Designing a Minibinder Against a VOC Family Protein

The target was a protein of the vicinal oxygen chelate (VOC) family from Bacillales. Its site combined a set of strands, bearing aromatic and aliphatic side chains, with neighbouring loops rich in polar and charged ones. The starting design was a helical minibinder of 88 residues. Every structure and outcome here reflects a model's prediction of the interface, and none was measured in a laboratory.

Target sequence: MSNNNALFTGIPGIFVPVRDLNRSAAWYSTVLGLQEFQRGDITVEFKVSDGGPVLVLFQAEQDVPVRFPSNRHIDGNFFIFKTPDAEAAHRRLIDHGVSVTDILLYEGVQKYFFFEDPDGNRLSVED

Starting binder sequence: SFSLRDLGRPMTPEELEELAEDLREVLREYRERVAASGDPEAPLRDLGLKIMAMQIAERVAHWLKAKGFDVSGLTAREAMDLAEELVQ

Structure prediction before any mutation:
Amino acid sequence: MSNNNALFTGIPGIFVPVRDLNRSAAWYSTVLGLQEFQRGDITVEFKVSDGGPVLVLFQAEQDVPVRFPSNRHIDGNFFIFKTPDAEAAHRRLIDHGVSVTDILLYEGVQKYFFFEDPDGNRLSVED
Amino acid sequence: SFSLRDLGRPMTPEELEELAEDLREVLREYRERVAASGDPEAPLRDLGLKIMAMQIAERVAHWLKAKGFDVSGLTAREAMDLAEELVQ
């Protein structure tokens, strides 16, 4: 079912600001297992899923903060990763030394947790 | 604001009390927003309330661990309910 009144048809990419493009690209590839498929001067693009938006790391300016905006209830939760197994993802991140929260169960259905990338961007995942 | 990099360090009694006060306030505000929606199950259908609950519950779980509780297997709701009882 399509929305005939919609001005747009999709979201090709989502952007994550990073301080050190090459270091972060290596981290997203190695730690998260994301597959890089394109790289420019100030961007690295990862495929996360077939047909979904690409995840784009972009080089932030040196003297500009690299943080998702927050309020006192929500710390920088701009998107949510989907995983087939939150416990396996959690173990892998711990094994790589990633700062992670404990796994909790949301409404008896989904396991979830949060973690941080090298720049302290809050990332979330649910199964 | 809650930094995940603080999760691995011990908290002083003063830090624990400050977190308890913050939790008391954010839990009250969360409950008020759910009540204002007119639907106690709004967090199941409203992504904003869902994310709020999820993040508050992780802050709560961190606080509960520092107080000696085992948080493994808790639901977000159970964690928040327990913290509300303890911060009274």

At the start, the binder's helix 4 lay across the site, with M54, Q55 and E58 against a patch that included the target's Y106, Y112 and F114. L4, in binder helix 1, packed among target residues including T101, F114 and F115, while helix 2 faced the target's R72 and H73. All edits were made in the binder. Each design was built from and compared with the best so far, called the reference, which was initially the starting design.

The first design, with E29R, M54F and I56V, scored far below the reference. The model could not place it reliably. Binder E29 had formed a salt bridge with target R72, which an arginine might instead repel. M54 had fitted against the target's Y106, Y112 and F114, where a rigid ring might not fit, and I56 had only grazed target H73.

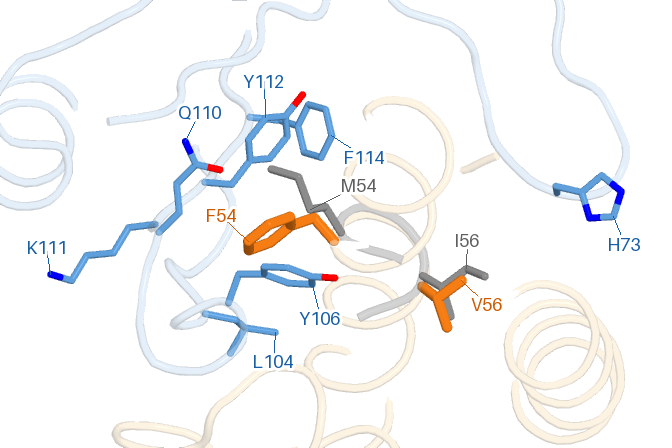
M54F and I56V near target H73, Y106, Y112 and F114, with old side chains gray, new ones orange and target residues blue. Here and below, any dashes link polar atoms that lie close in one sampled model; the description keeps to bonds found in a majority of the models.

Together, L7R, L44D and A57M were predicted to be strongly deleterious. No dependable binding arrangement emerged. Two edits put charges in place of leucines that had packed on the target's T101 and E107, with the new aspartate potentially facing that glutamate. The third enlarged a small helix 4 residue close to target L104 and Y112.

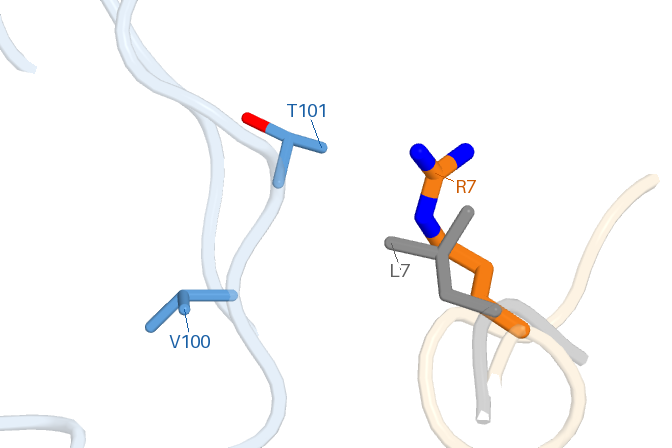
L7R beside target V100 and T101.

F2A, L4I and L7V, near the binder's N terminus, gave a poorer predicted binder. I4 preserved the leucine's packing and its backbone hydrogen bond to target E116. However, A2 lost the backbone bond to target R122, and V7 no longer reached target T101. The smaller side chains may have loosened this end of the interface.

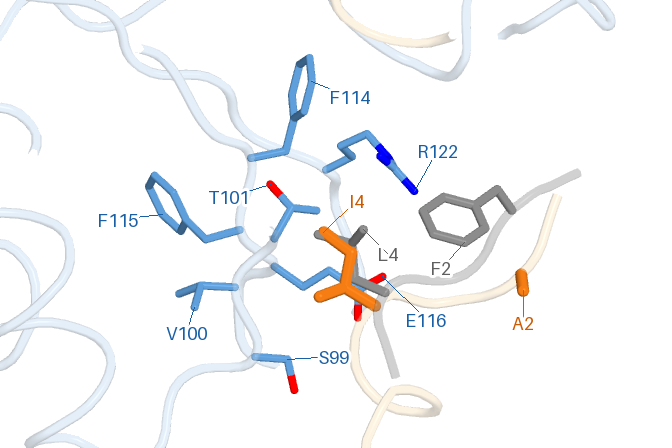
L4I and F2A with target T101, F114, F115, E116 and R122.

The pair I56T and K67N was expected to hurt. Neither helix 4 position had made much contact, and neither new residue touched the target consistently, so local contacts explained little. Elsewhere, binder R5 lost its hydrogen bonds to the backbone of target D117 and P118.

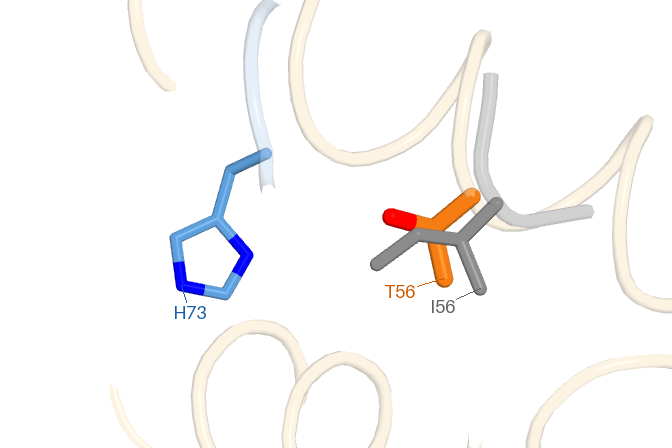
I56T near target H73.

A design carrying F2Y, M52F and E58F was a much poorer predicted binder. Y2 kept the backbone bond to target R122, and F52 packed on target I74 instead of H73. F58 lay against the target's L104, Y112, F113 and F114 but could not make the glutamate's hydrogen bond to T101. That suggested a use for a polar tip at position 58, although binder E29 also lost hold of target H73.

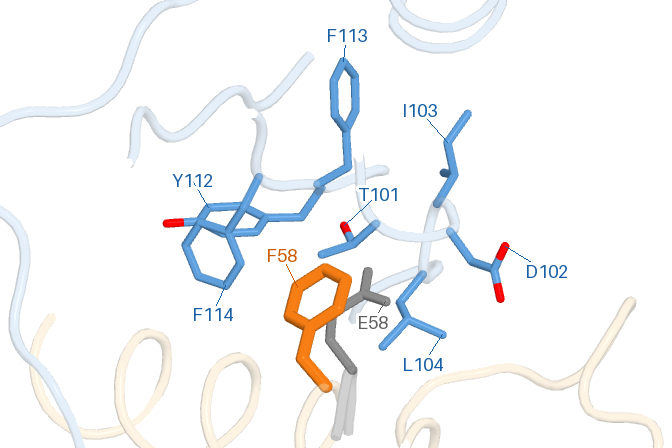
E58F among target T101, L104, Y112, F113 and F114.

M54V with E58M fell far below the reference in the predictions. The short, branched V54 lost packing on target Y106 and the backbone bond to Y112. M58 lost the hydrogen bond to target T101 and packing on L104 and Y112. Both edits thinned the contacts of helix 4, and their effects could not be separated.

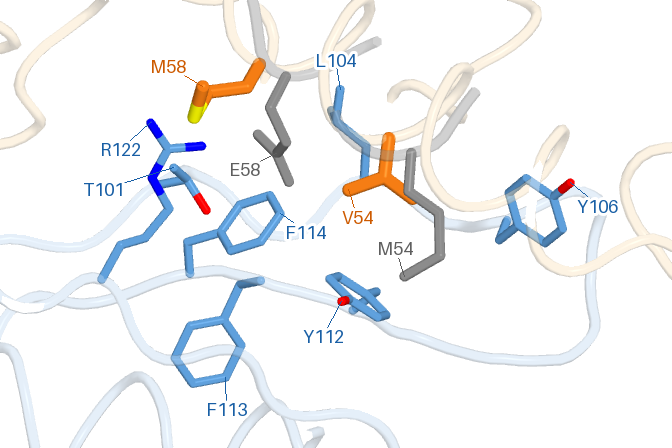
E58M and M54V facing target T101, L104, Y106, Y112 and F114.

Combining L7Y, I56E and L74F was predicted to be highly deleterious. The binder's position became uncertain. L7 had packed on target T101, and the loop residue L74 had paired its backbone with target L105. Bulky rings could have disturbed either contact, while a charge at position 56 might have unsettled the binder's own packing.

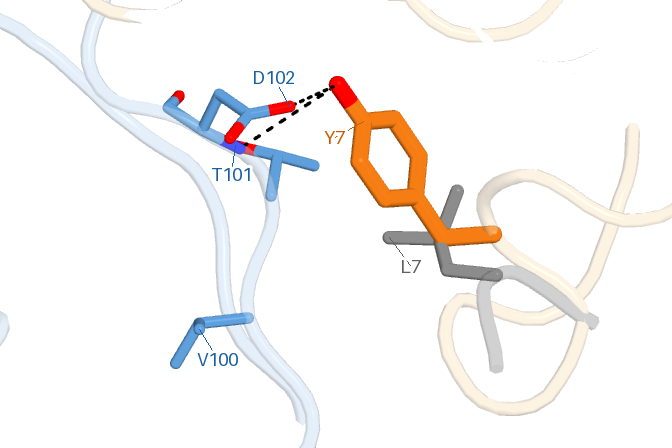
L7Y near target V100, T101 and D102.

A57L and T75M were expected to hurt badly. Again the model found no convincing complex. Binder T75 had packed on target L105, and A57 had just brushed the target's L104 and Y112. Both enlargements of A57 had now accompanied this result, hinting at little room there, though neither was tested alone.

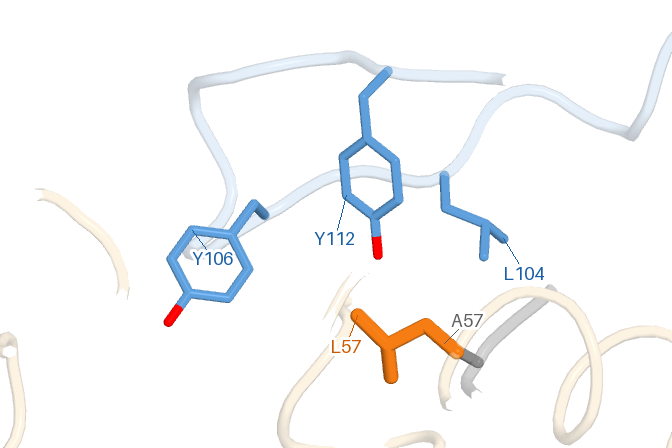
A57L beside target L104, Y106 and Y112.

The design with R33Y, Q55E and A76L scored far below the reference. It had no trustworthy placement. Binder R33 had hydrogen-bonded to target H73, and A76 had sat against target Y112, where leucine might be crowded. Q55 had hydrogen-bonded to the backbone of target D75, and glutamate lacks the amide hydrogens needed to donate such a bond.

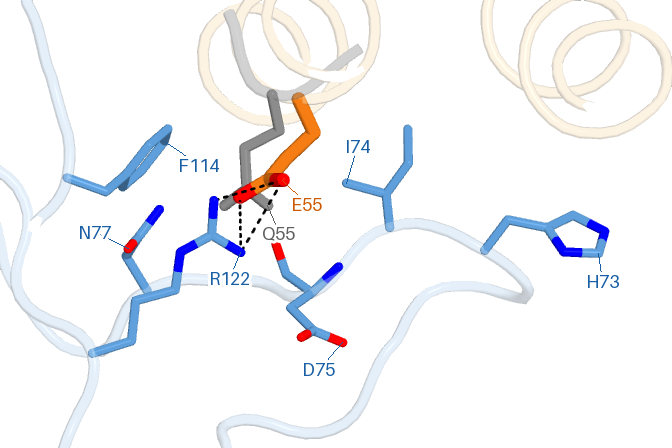
Q55E among target I74, D75, N77, F114 and R122.

K65I and L74I made a far poorer predicted binder. With no reliable complex, only the old contacts offered clues. Isoleucine could not replace the salt bridge from binder K65 to target D102, and branching near the backbone at position 74 might have disturbed the pairing with target L105.

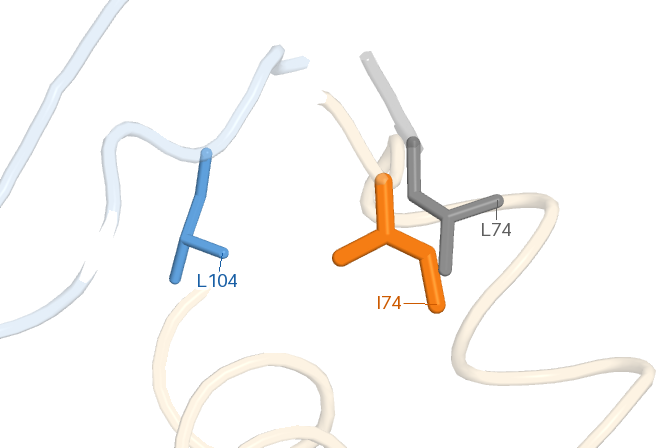
L74I near target L104.

E25L together with R59S was predicted to be deleterious. Binder E25, in helix 2, had formed a salt bridge with target R72, which R59 had barely reached. Neither replacement kept a steady contact. Losing that charge pair was a plausible cost, as was the loss of binder L74's backbone bond to target L105.

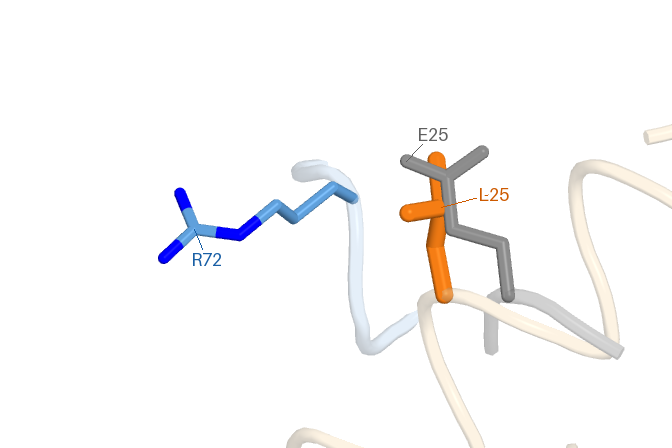
E25L beside target R72.

L47M and L86V were predicted to be beneficial, and this design became the reference. In helix 4, the longer, flexible M47 packed on target I80, which leucine had only grazed. Position 86 stayed clear of the target. The binder also shifted, bringing its E15 and E18 onto target H73 while giving up polar contacts from S1, F2 and R5. The gain could have come from the new packing, the shift or both.

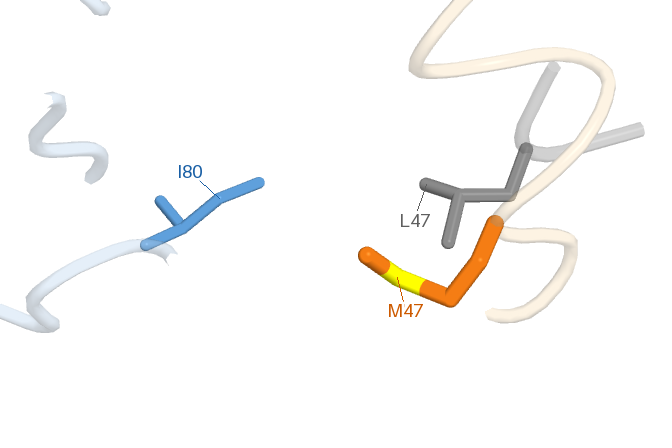
L47M next to target I80.

Adding D46T, K50Q and R59K to this new reference was expected to hurt greatly. Q50 kept the hydrogen bond to target Q110 and packing on Y106 but, being uncharged, lost the salt bridge to E126. K59 lost the bond that arginine now made to the backbone of target H73, and T46 made no steady contact. The binder moved, and its E15 and E18 left target H73.

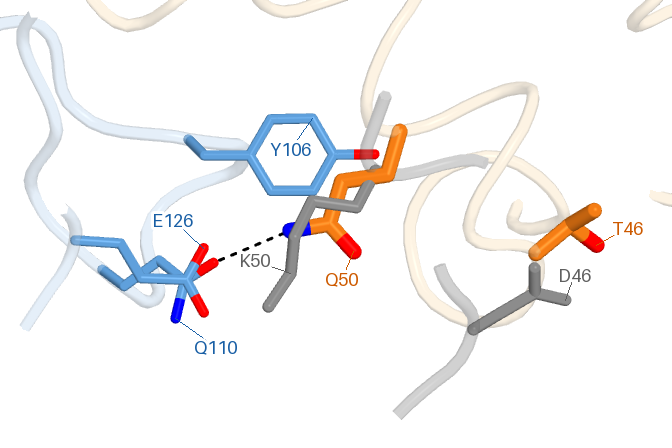
K50Q and D46T near target Y106, Q110 and E126.

S3D with M54E scored well below the reference, a large predicted loss. D3 lost serine's faint contact with target E116. E54 still packed on the target's Y106 and Y112, but it brought a negative charge close to E126. Repulsion in this aromatic setting probably contributed, and the contacts of binder E15 and E18 with target H73 disappeared too.

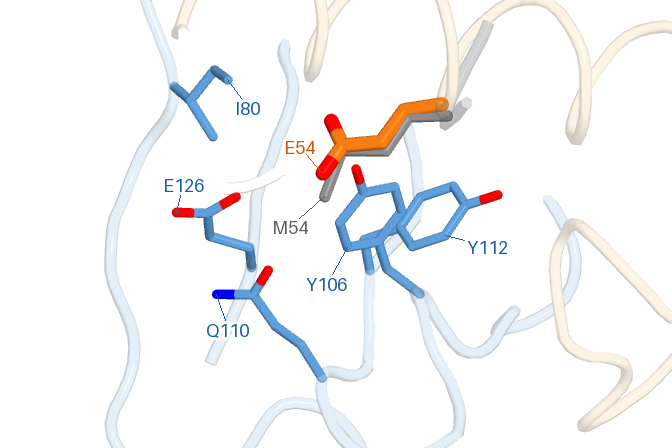
M54E among target I80, Y106, Y112 and E126.

The edits L7F, D22N and K65P yielded a much poorer predicted binder. The model could not settle on an arrangement. Binder L7 had been packing on target R122, while D22 and K65 had formed salt bridges with target R72 and D102. Both charges were removed, and proline was also likely to distort helix 4.

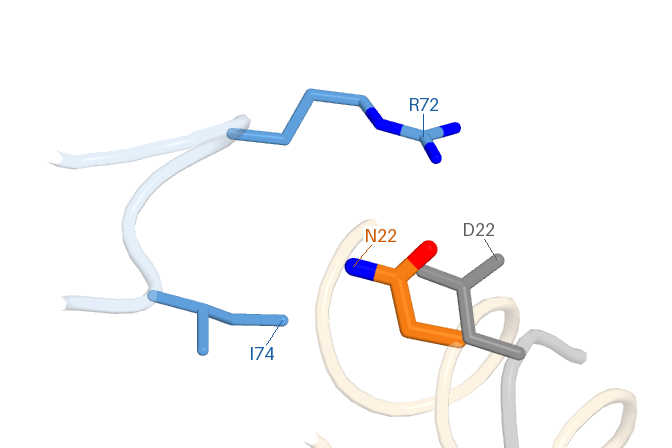
D22N near target R72 and I74.

D6I, P43I and D46V were expected to hurt. I6 traded a salt bridge with target R67 for simple packing. I43 kept the backbone bond to target Y106 and added packing on E107, while V46 lost a faint touch on Y106. Greasier side chains apparently did not make up for the lost charge pair or for binder E15 and E18 leaving target H73.

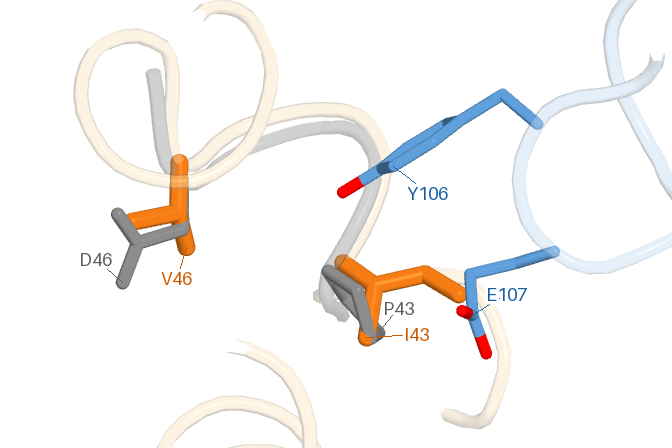
P43I and D46V beside target Y106 and E107.

Q55E, this time with W63Y, was predicted to be deleterious. Binder Q55 had been hydrogen-bonding to the target's N77 and R122. E55 formed a salt bridge with R122 but lost the N77 bond and packing on I74, and the binder shifted. Position 63 made no steady contact either way. An acid beside target D75 may have been a poor fit despite the new salt bridge.

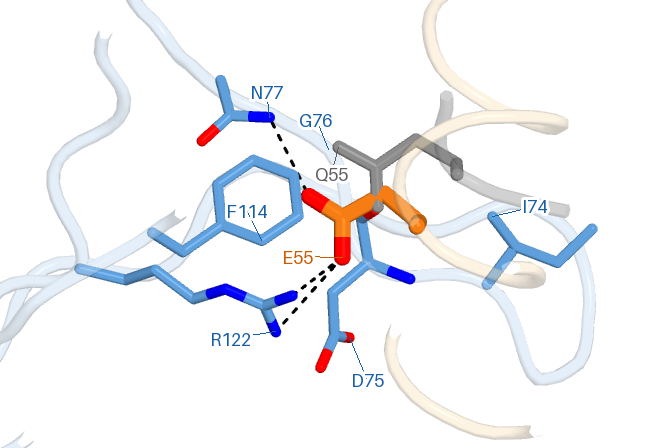
Q55E with target I74, D75, N77, F114 and R122.

M52Q, E58Q and L74M gave a better predicted binder, which became the reference. Q52 kept the packing on target I74, and M74 kept the backbone bond to target L105. In the previous reference, binder E58 had packed on target F114 and formed a salt bridge with R122. Q58 gave up that bridge, hydrogen-bonded to the target's T101 and the backbone of D102, and packed on T101, L104, Y112 and F114. An amide, able to both donate and accept hydrogen bonds, seemed well suited here, though the edits were not separated.

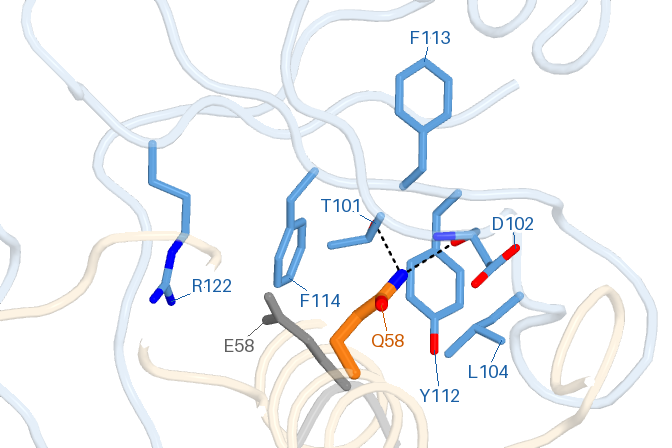
E58Q among target T101, D102, L104, Y112, F114 and R122.

With S3D, I51M and Q55S added, the design scored far below the reference. D3 gained a salt bridge to target R67, and M51 moved from target N77 onto I74, I80 and F114. The short S55, however, lost the hydrogen bond to N77 and only brushed the target's I74, D75 and F114. Binder L4 also lost packing on target V100, T101 and F114. The new contacts apparently did not offset these losses.

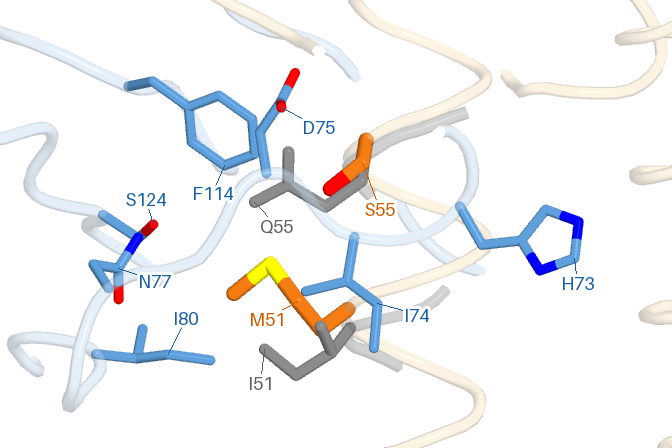
Q55S and I51M near target I74, D75, N77, I80 and F114.

The best design overall therefore carried L47M, M52Q, E58Q, L74M and L86V. It was a far better predicted binder than the start, and the model was confident in its interface.

Final binder sequence: SFSLRDLGRPMTPEELEELAEDLREVLREYRERVAASGDPEAPLRDMGLKIQAMQIAQRVAHWLKAKGFDVSGMTAREAMDLAEEVVQ

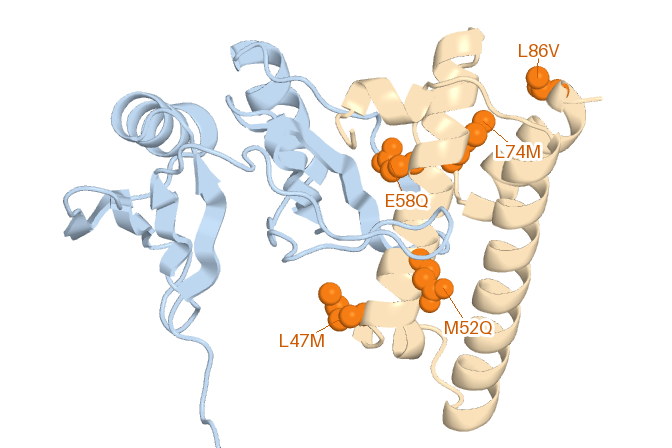
The whole final complex, with the target pale blue, the binder pale orange and side chains that differ from the start as orange spheres.

Because edits always came in groups, the preferences at single positions remained inferences. The predictions favored an interface centred on binder helix 4, with methionine at 54 against target Y112 and glutamines at 55 and 58, long enough to pack on target F114 and polar enough to bond to N77 and T101, respectively. They favored lysines at binder positions 50 and 65, opposite target E126 and D102, and acidic helix 2 residues facing target R72 and H73. At the edges, they favored leucine at binder position 4 in the patch around target F114 and F115, and an unbranched start to the side chain at 74, leucine or methionine, where the backbone paired with target L105.

The predictions argued against enlarging binder A57, placing acids at 54 or 55, shortening either of those side chains, using a purely hydrophobic residue at 58, and removing charges that formed salt bridges around the rim of the site.